The target was a PIN domain-containing protein from Alphaproteobacteria.

Target sequence: MTTFIDSNVLIAILKKTEKIHDWAVKELEACKKEGPAVISDVVYSEVSVSLEDVEKVNAFISELGLERYPNNNDDAMFRAGRAHLQYRKNKGERTGTLPDFFIGAIAEVEDAPVMTNDVGRFKTYFPNVRLITPP

Starting nanobody, numbered sequentially along the chain: EVQLLESGGGEVQPGGSLRLSCAASGFTGSIALMSWYRQAPGKQREWVSTILGLGITNYAESVKGRFTISRDNAKNTLYLQMSSLRAEDTAVYYCAAAIDRYDRPLLGYYWGQGTLVTVKP

Every structure and every effect on binding described here was predicted by computer, and none was measured.

Trial 1 paired A32L in the nanobody's CDR1 with Y109F in CDR3, and it underperformed the starting design in silico by a wide margin. A32 had rested against the target's L14, while Y109 had lain against target K56, A59 and E63 and hydrogen-bonded to E63. The variant could not be placed reliably on the target. Crowding by the larger leucine and loss of the tyrosine hydroxyl were both plausible causes.

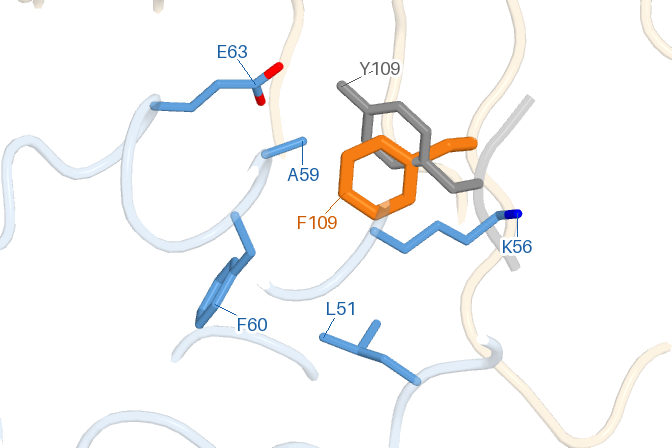
Y109F beside target K56, A59 and E63, with the old side chain in gray, the new one in orange and the target's residues in blue. In every panel, a dashed line is a polar contact in that particular model; the discussion ignores those that don't recur across predictions.

Trial 2 made two CDR3 mutations, A98L and R104K. Together they outperformed the start in silico, and the variant became the parent for the next trial. A98 had made no lasting contact, but leucine reached the target's L51, while position 104 had no steady partner before or after. Elsewhere, binder L52 picked up target I13, binder L54 left target D22 and K26, and binder N58 lost its hydrogen bond to target K32. The new leucine-to-leucine packing was a possible source of the gain, although the mutations were not separated.

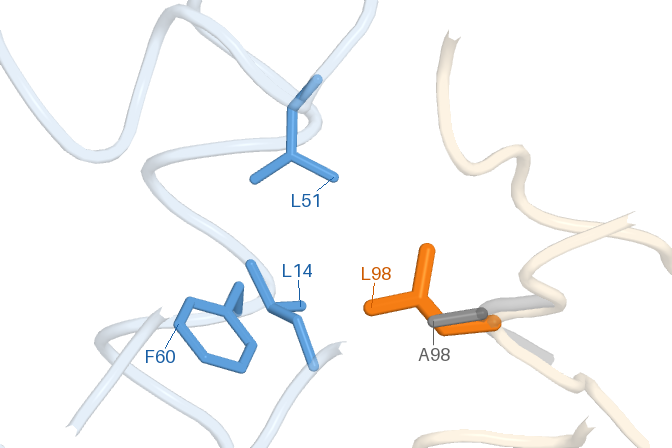
A98L with the target's L14, L51 and F60.

In trial 3, Y109F on its own underperformed the parent in silico. The phenylalanine ring still lay against the target's K56 and A59, but it neither hydrogen-bonded to E63 nor packed against it. Binder L33 also lost touch with target E63, as did binder L52 with target I13. Since the two aromatic residues differ only by a hydroxyl, that group probably helped hold the target's glutamate in place.

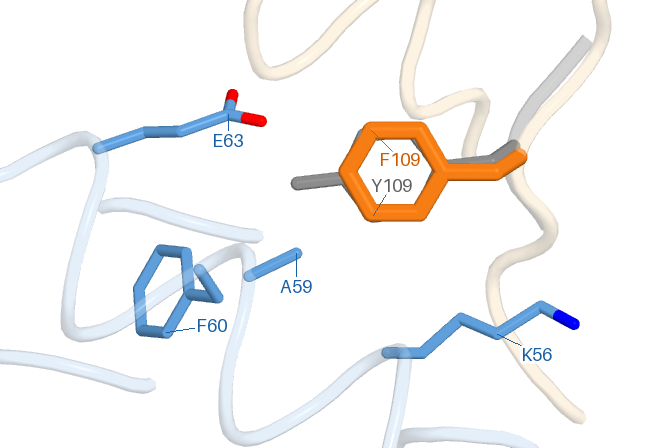
Y109F with target residues K56, A59, F60 and E63.

Trial 4 tried L107I in CDR3, which underperformed in silico. Isoleucine preserved the packing against target L14 and the backbone-to-backbone hydrogen bond with target S50, and it added the target's K15 and L51. Binder L54 and L98 gained target D22 and L14, respectively, while binder L52 lost target I13 and L64. These exchanges did not clearly explain the drop, though a side chain that branches next to the backbone may have suited the loop less well.

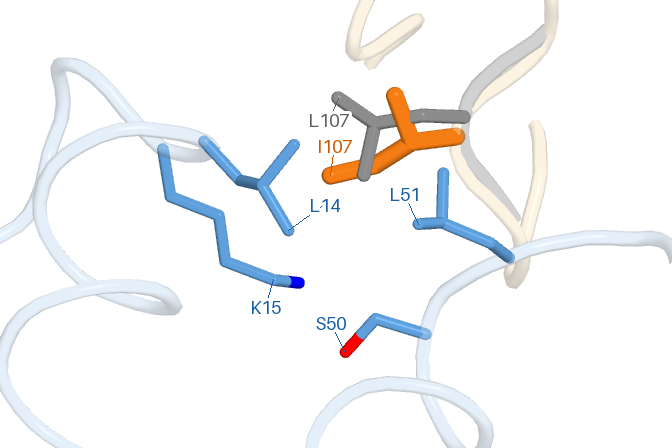
L107I near the target's L14, K15, S50 and L51.

With N58P in CDR2, trial 5 underperformed the parent in silico. Asparagine had hydrogen-bonded to the backbone of target E63, a residue that proline only grazed. Binder S30 and L52 also came away from target K16 and I13, respectively, and the binder's R71 ended up near the like charge of K16. Proline restricts the backbone and lacks an amide hydrogen, so it may have disturbed the fit well beyond the bond it removed.

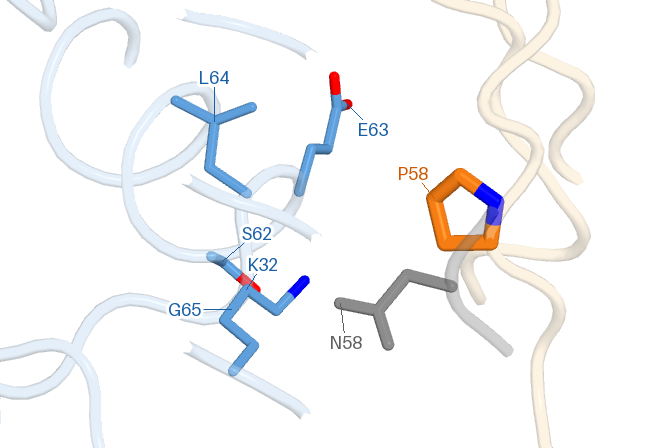
N58P alongside target K32, E63 and L64.

Trial 6 combined T50K in CDR2 with L107Y in CDR3, and in silico it underperformed badly. In the parent, T50 had touched and hydrogen-bonded to target E63, and L107 had sat against target L14. No dependable arrangement of the new complex emerged. Lysine might seem a natural partner for glutamate, but it could have been too long for the threonine's space, or tyrosine too bulky for the leucine's.

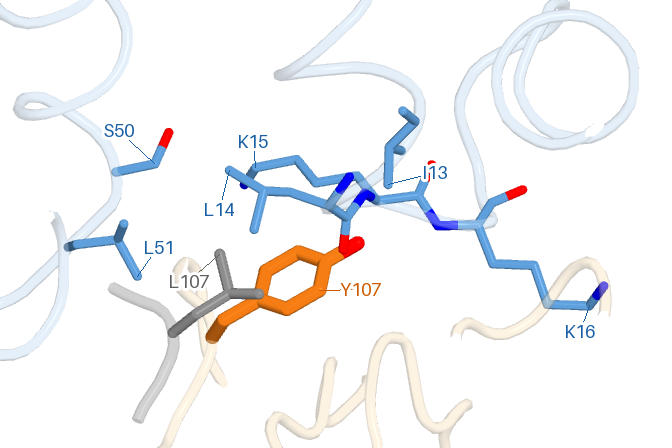
L107Y, with the variant laid onto the parent's pose, near target L14, K15, S50 and L51.

Trial 7 put L106F into CDR3 and came out about level with the parent in silico, so the leucine stayed. L106 had packed against the target's S50 and E52, and the larger ring kept both while extending to V49 and L51. The position apparently had room for an aromatic side chain, but touching more of the target brought no predicted gain in binding.

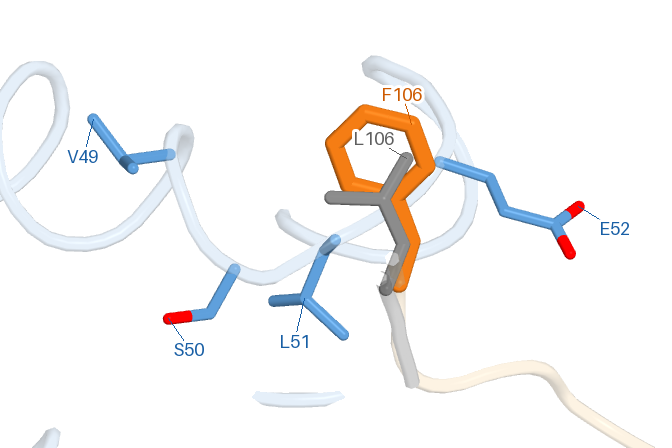
L106F with the target's V49, S50, L51 and E52.

S35H in CDR1 and G55N in CDR2 went in together for trial 8, and the pair greatly underperformed in silico. S35 had hydrogen-bonded to target E63, whereas G55 had only brushed target E29. The variant's position was too uncertain to read contacts from. Histidine may not have fitted where a small hydroxyl met the glutamate, or the CDR2 turn may have needed glycine's flexibility.

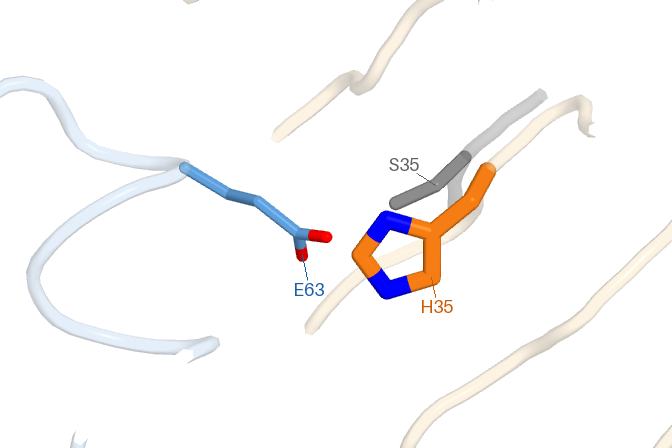
S35H next to the target's E63.

Trial 9 brought G55Y into CDR2 and L107W into CDR3. In silico it underperformed the parent by a long way. The mutations replaced a glycine at the fringe of target E29 and a leucine seated against target L14, and the prediction gave no trustworthy placement for the result. Both new rings were plausibly too large. Every replacement for L107 had now been part of a losing variant, though only isoleucine had been tested alone.

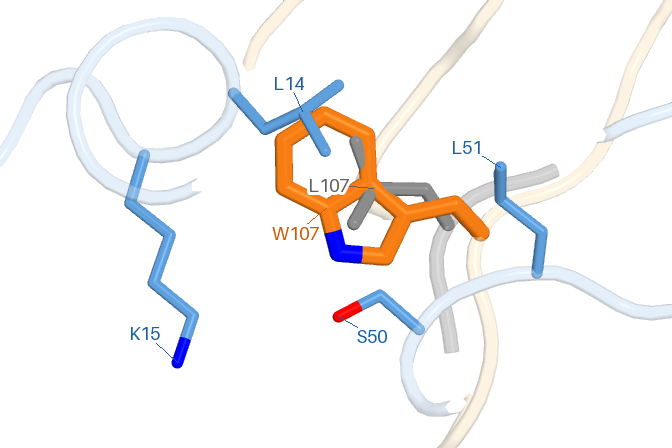
L107W among target residues L14, K15, S50 and L51.

In trial 10, the CDR2 mutation T50G underperformed in silico. Threonine had offered target E63 both a hydrogen bond and a surface to pack against, and glycine left only a glancing contact. Binder Y109 also stopped packing against E63, and binder I56 lost target V25. As with Y109F, removing a hydroxyl from around this glutamate appeared to carry a cost.

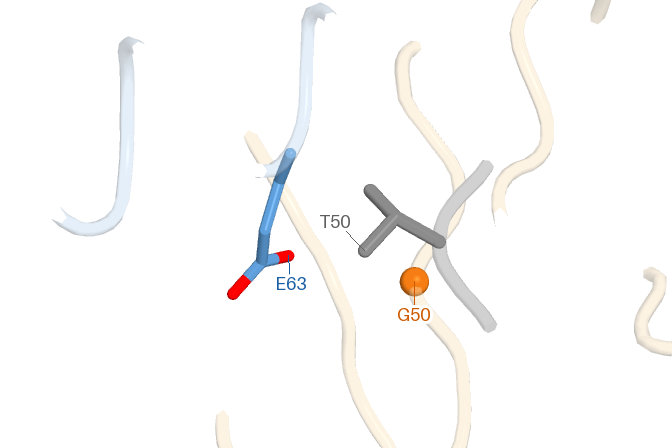
T50G beside the target's E63.

Trial 11 shortened a CDR2 side chain with I56V, which outperformed the parent in silico and was carried forward. Isoleucine had touched V25, L28 and E29 along a target helix, and valine kept V25 and E29. Meanwhile, binder L54 regained target D22 and K26, although binder L52 lost target I13. The smaller residue may have let the loop settle more comfortably along the helix.

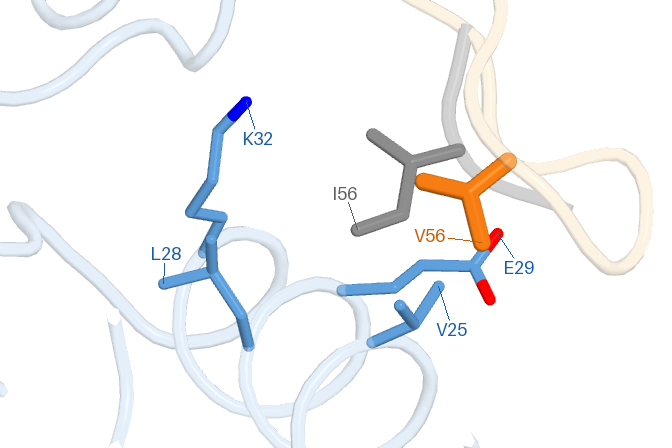
I56V with target V25, L28, E29 and K32.

Trial 12 placed two acids in CDR1, L33E and S35D, and underperformed heavily in silico. L33 had packed against the target's F60 and E63, and S35 had hydrogen-bonded to E63. The variant found no convincing binding position. Charge repulsion was a likely reason, since both new carboxylates would have faced the target's glutamate, and the target's F60 would also have lost a hydrophobic partner.

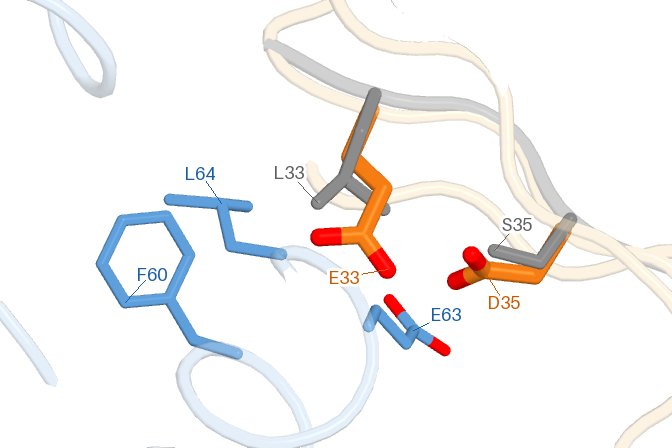
L33E and S35D, with the variant laid onto the parent's pose, near target F60, E63 and L64.

G53S in CDR2 was the mutation in trial 13. It outperformed the parent in silico and was kept. Glycine had made only faint contact with target V25, whereas serine formed a hydrogen bond to H21 on the same target helix. The gain probably came from adding a polar contact with very little extra bulk.

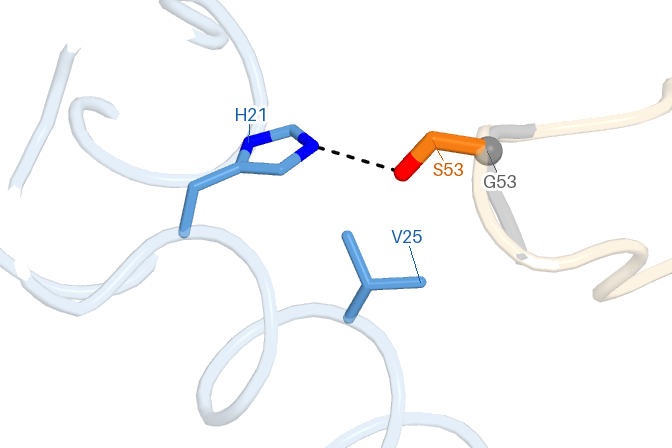
G53S near the target's H21 and V25.

Trial 14 changed that serine with S53F, and the variant underperformed sharply in silico. The hydrogen bond to target H21 disappeared, and the ring lay against target K16 instead. Phenylalanine has no group that could replace the hydroxyl, and the size of the drop suggested that its bulk was also a problem.

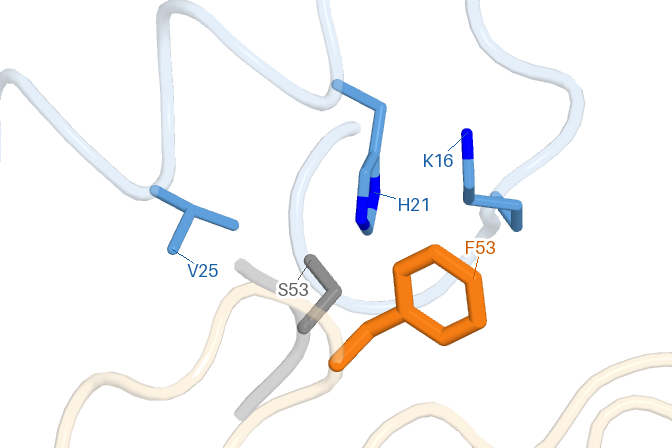
S53F with target residues K16, H21 and V25.

One position along CDR2, trial 15 tested L54E, which underperformed in silico by a large margin. Leucine had spanned the target's D22, V25 and K26. Glutamate kept only the V25 packing and brought its negative charge close to D22, while the binder's framework residue Y37 stopped packing against target E63. Repulsion and lost packing seemed to outweigh any attraction to the target's nearby lysines.

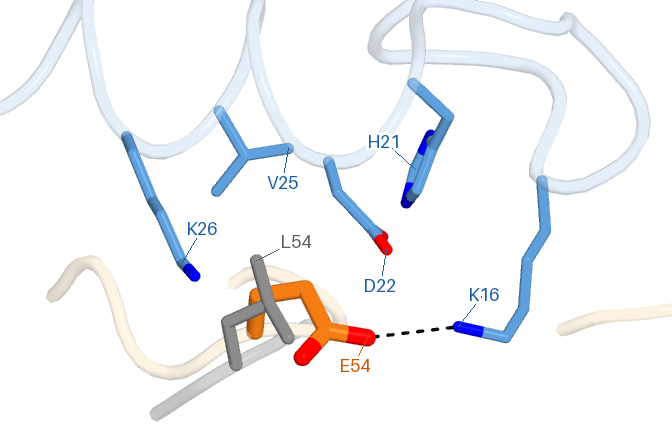
L54E alongside the target's D22, V25 and K26.

Trial 16 returned to CDR3 with L98Y, which roughly matched the parent in silico and was not adopted. Tyrosine kept leucine's contacts with target L51 and F60, added target L14 and K56, and hydrogen-bonded to the backbone of K56 and F60. However, binder Y109 lost its own bond to that F60 backbone along with its packing against target E63, and binder L33 traded E63 for target L64. The gains and losses may simply have cancelled.

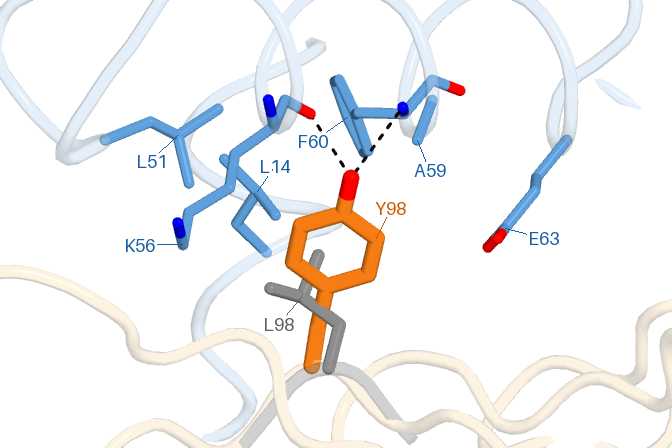
L98Y among target L14, L51, K56 and F60.

In trial 17, S53L in CDR2 underperformed the parent severely in silico. Like phenylalanine, leucine gave up the hydrogen bond to target H21 and leaned on target K16. With an aliphatic and an aromatic side chain faring alike, the position appeared to need something small, preferably with a hydroxyl.

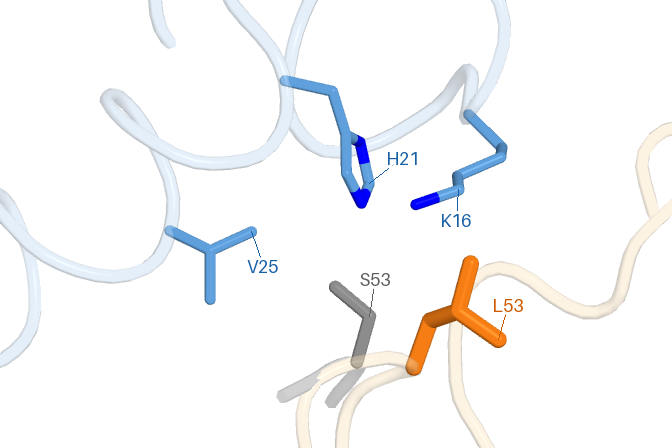
S53L near the target's K16, H21 and V25.

Trial 18 joined N58M in CDR2 to G108T in CDR3. The combination outperformed the parent in silico and replaced it. Methionine exchanged asparagine's hydrogen bonds, to target K32 and the backbone of target E63, for hydrophobic contact with target L64. Threonine packed against and hydrogen-bonded to target E52, which glycine had scarcely reached. Elsewhere, binder L54 lost target V25. Either mutation, or both, could have supplied the improvement.

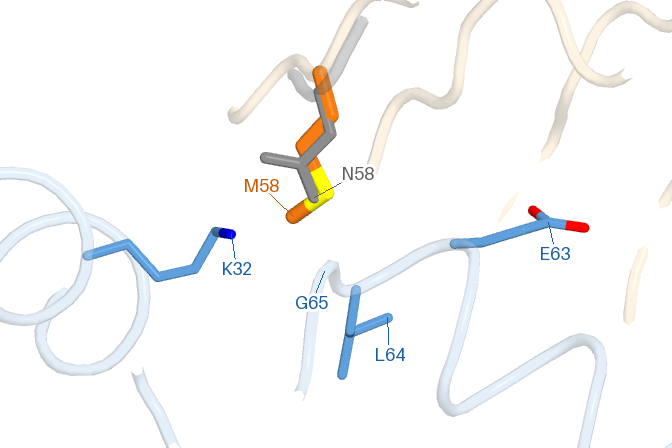
N58M with target residues K32, E63, L64 and G65.

The best design overall came from trial 18 and far outperformed the start in silico, with a confidently predicted interface. It carried G53S, I56V, N58M, A98L, R104K and G108T.

Final sequence: EVQLLESGGGEVQPGGSLRLSCAASGFTGSIALMSWYRQAPGKQREWVSTILSLGVTMYAESVKGRFTISRDNAKNTLYLQMSSLRAEDTAVYYCAALIDRYDKPLLTYYWGQGTLVTVKP

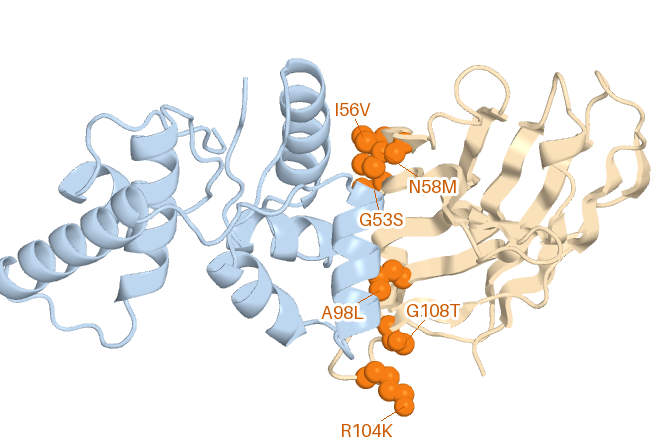
The whole final complex, with the target in pale blue, the binder in pale orange and the side chains that differ from the start as orange spheres.

Taken together, the predictions favored a binder that surrounded the target's E63 with neutral hydrogen-bond donors. In the best design, binder S35, Y37, T50 and Y109 all bonded to that glutamate, with the framework's W47 packed against it. Beside this polar cluster they favored hydrophobic side chains: binder A32 and L107 on target L14, binder L33 on target F60, and binder L98 on target L51 and F60. Leucine was the preferred residue at binder position 107, whose backbone also paired with that of target S50 and E52. Aromatic rings at binder positions 98 and 106 were tolerated without benefit.

Along the target helix from H21 to E29, the predictions preferred a small polar serine at binder position 53, leucine over glutamate at 54, and valine over isoleucine at 56. Binder M58 on target L64 and binder T108 on target E52 were favored as a pair. Binder D100 also formed a salt bridge with target K15, though no trial tested its worth.

The changes to avoid, by these predictions, were those that stripped hydroxyls from around target E63, set acids near target E63 or D22, or put proline at binder position 58 or a bulky hydrophobic residue at 53. Large rings at binder position 107 and replacements for binder G55 also looked risky, although they were only tried alongside other mutations.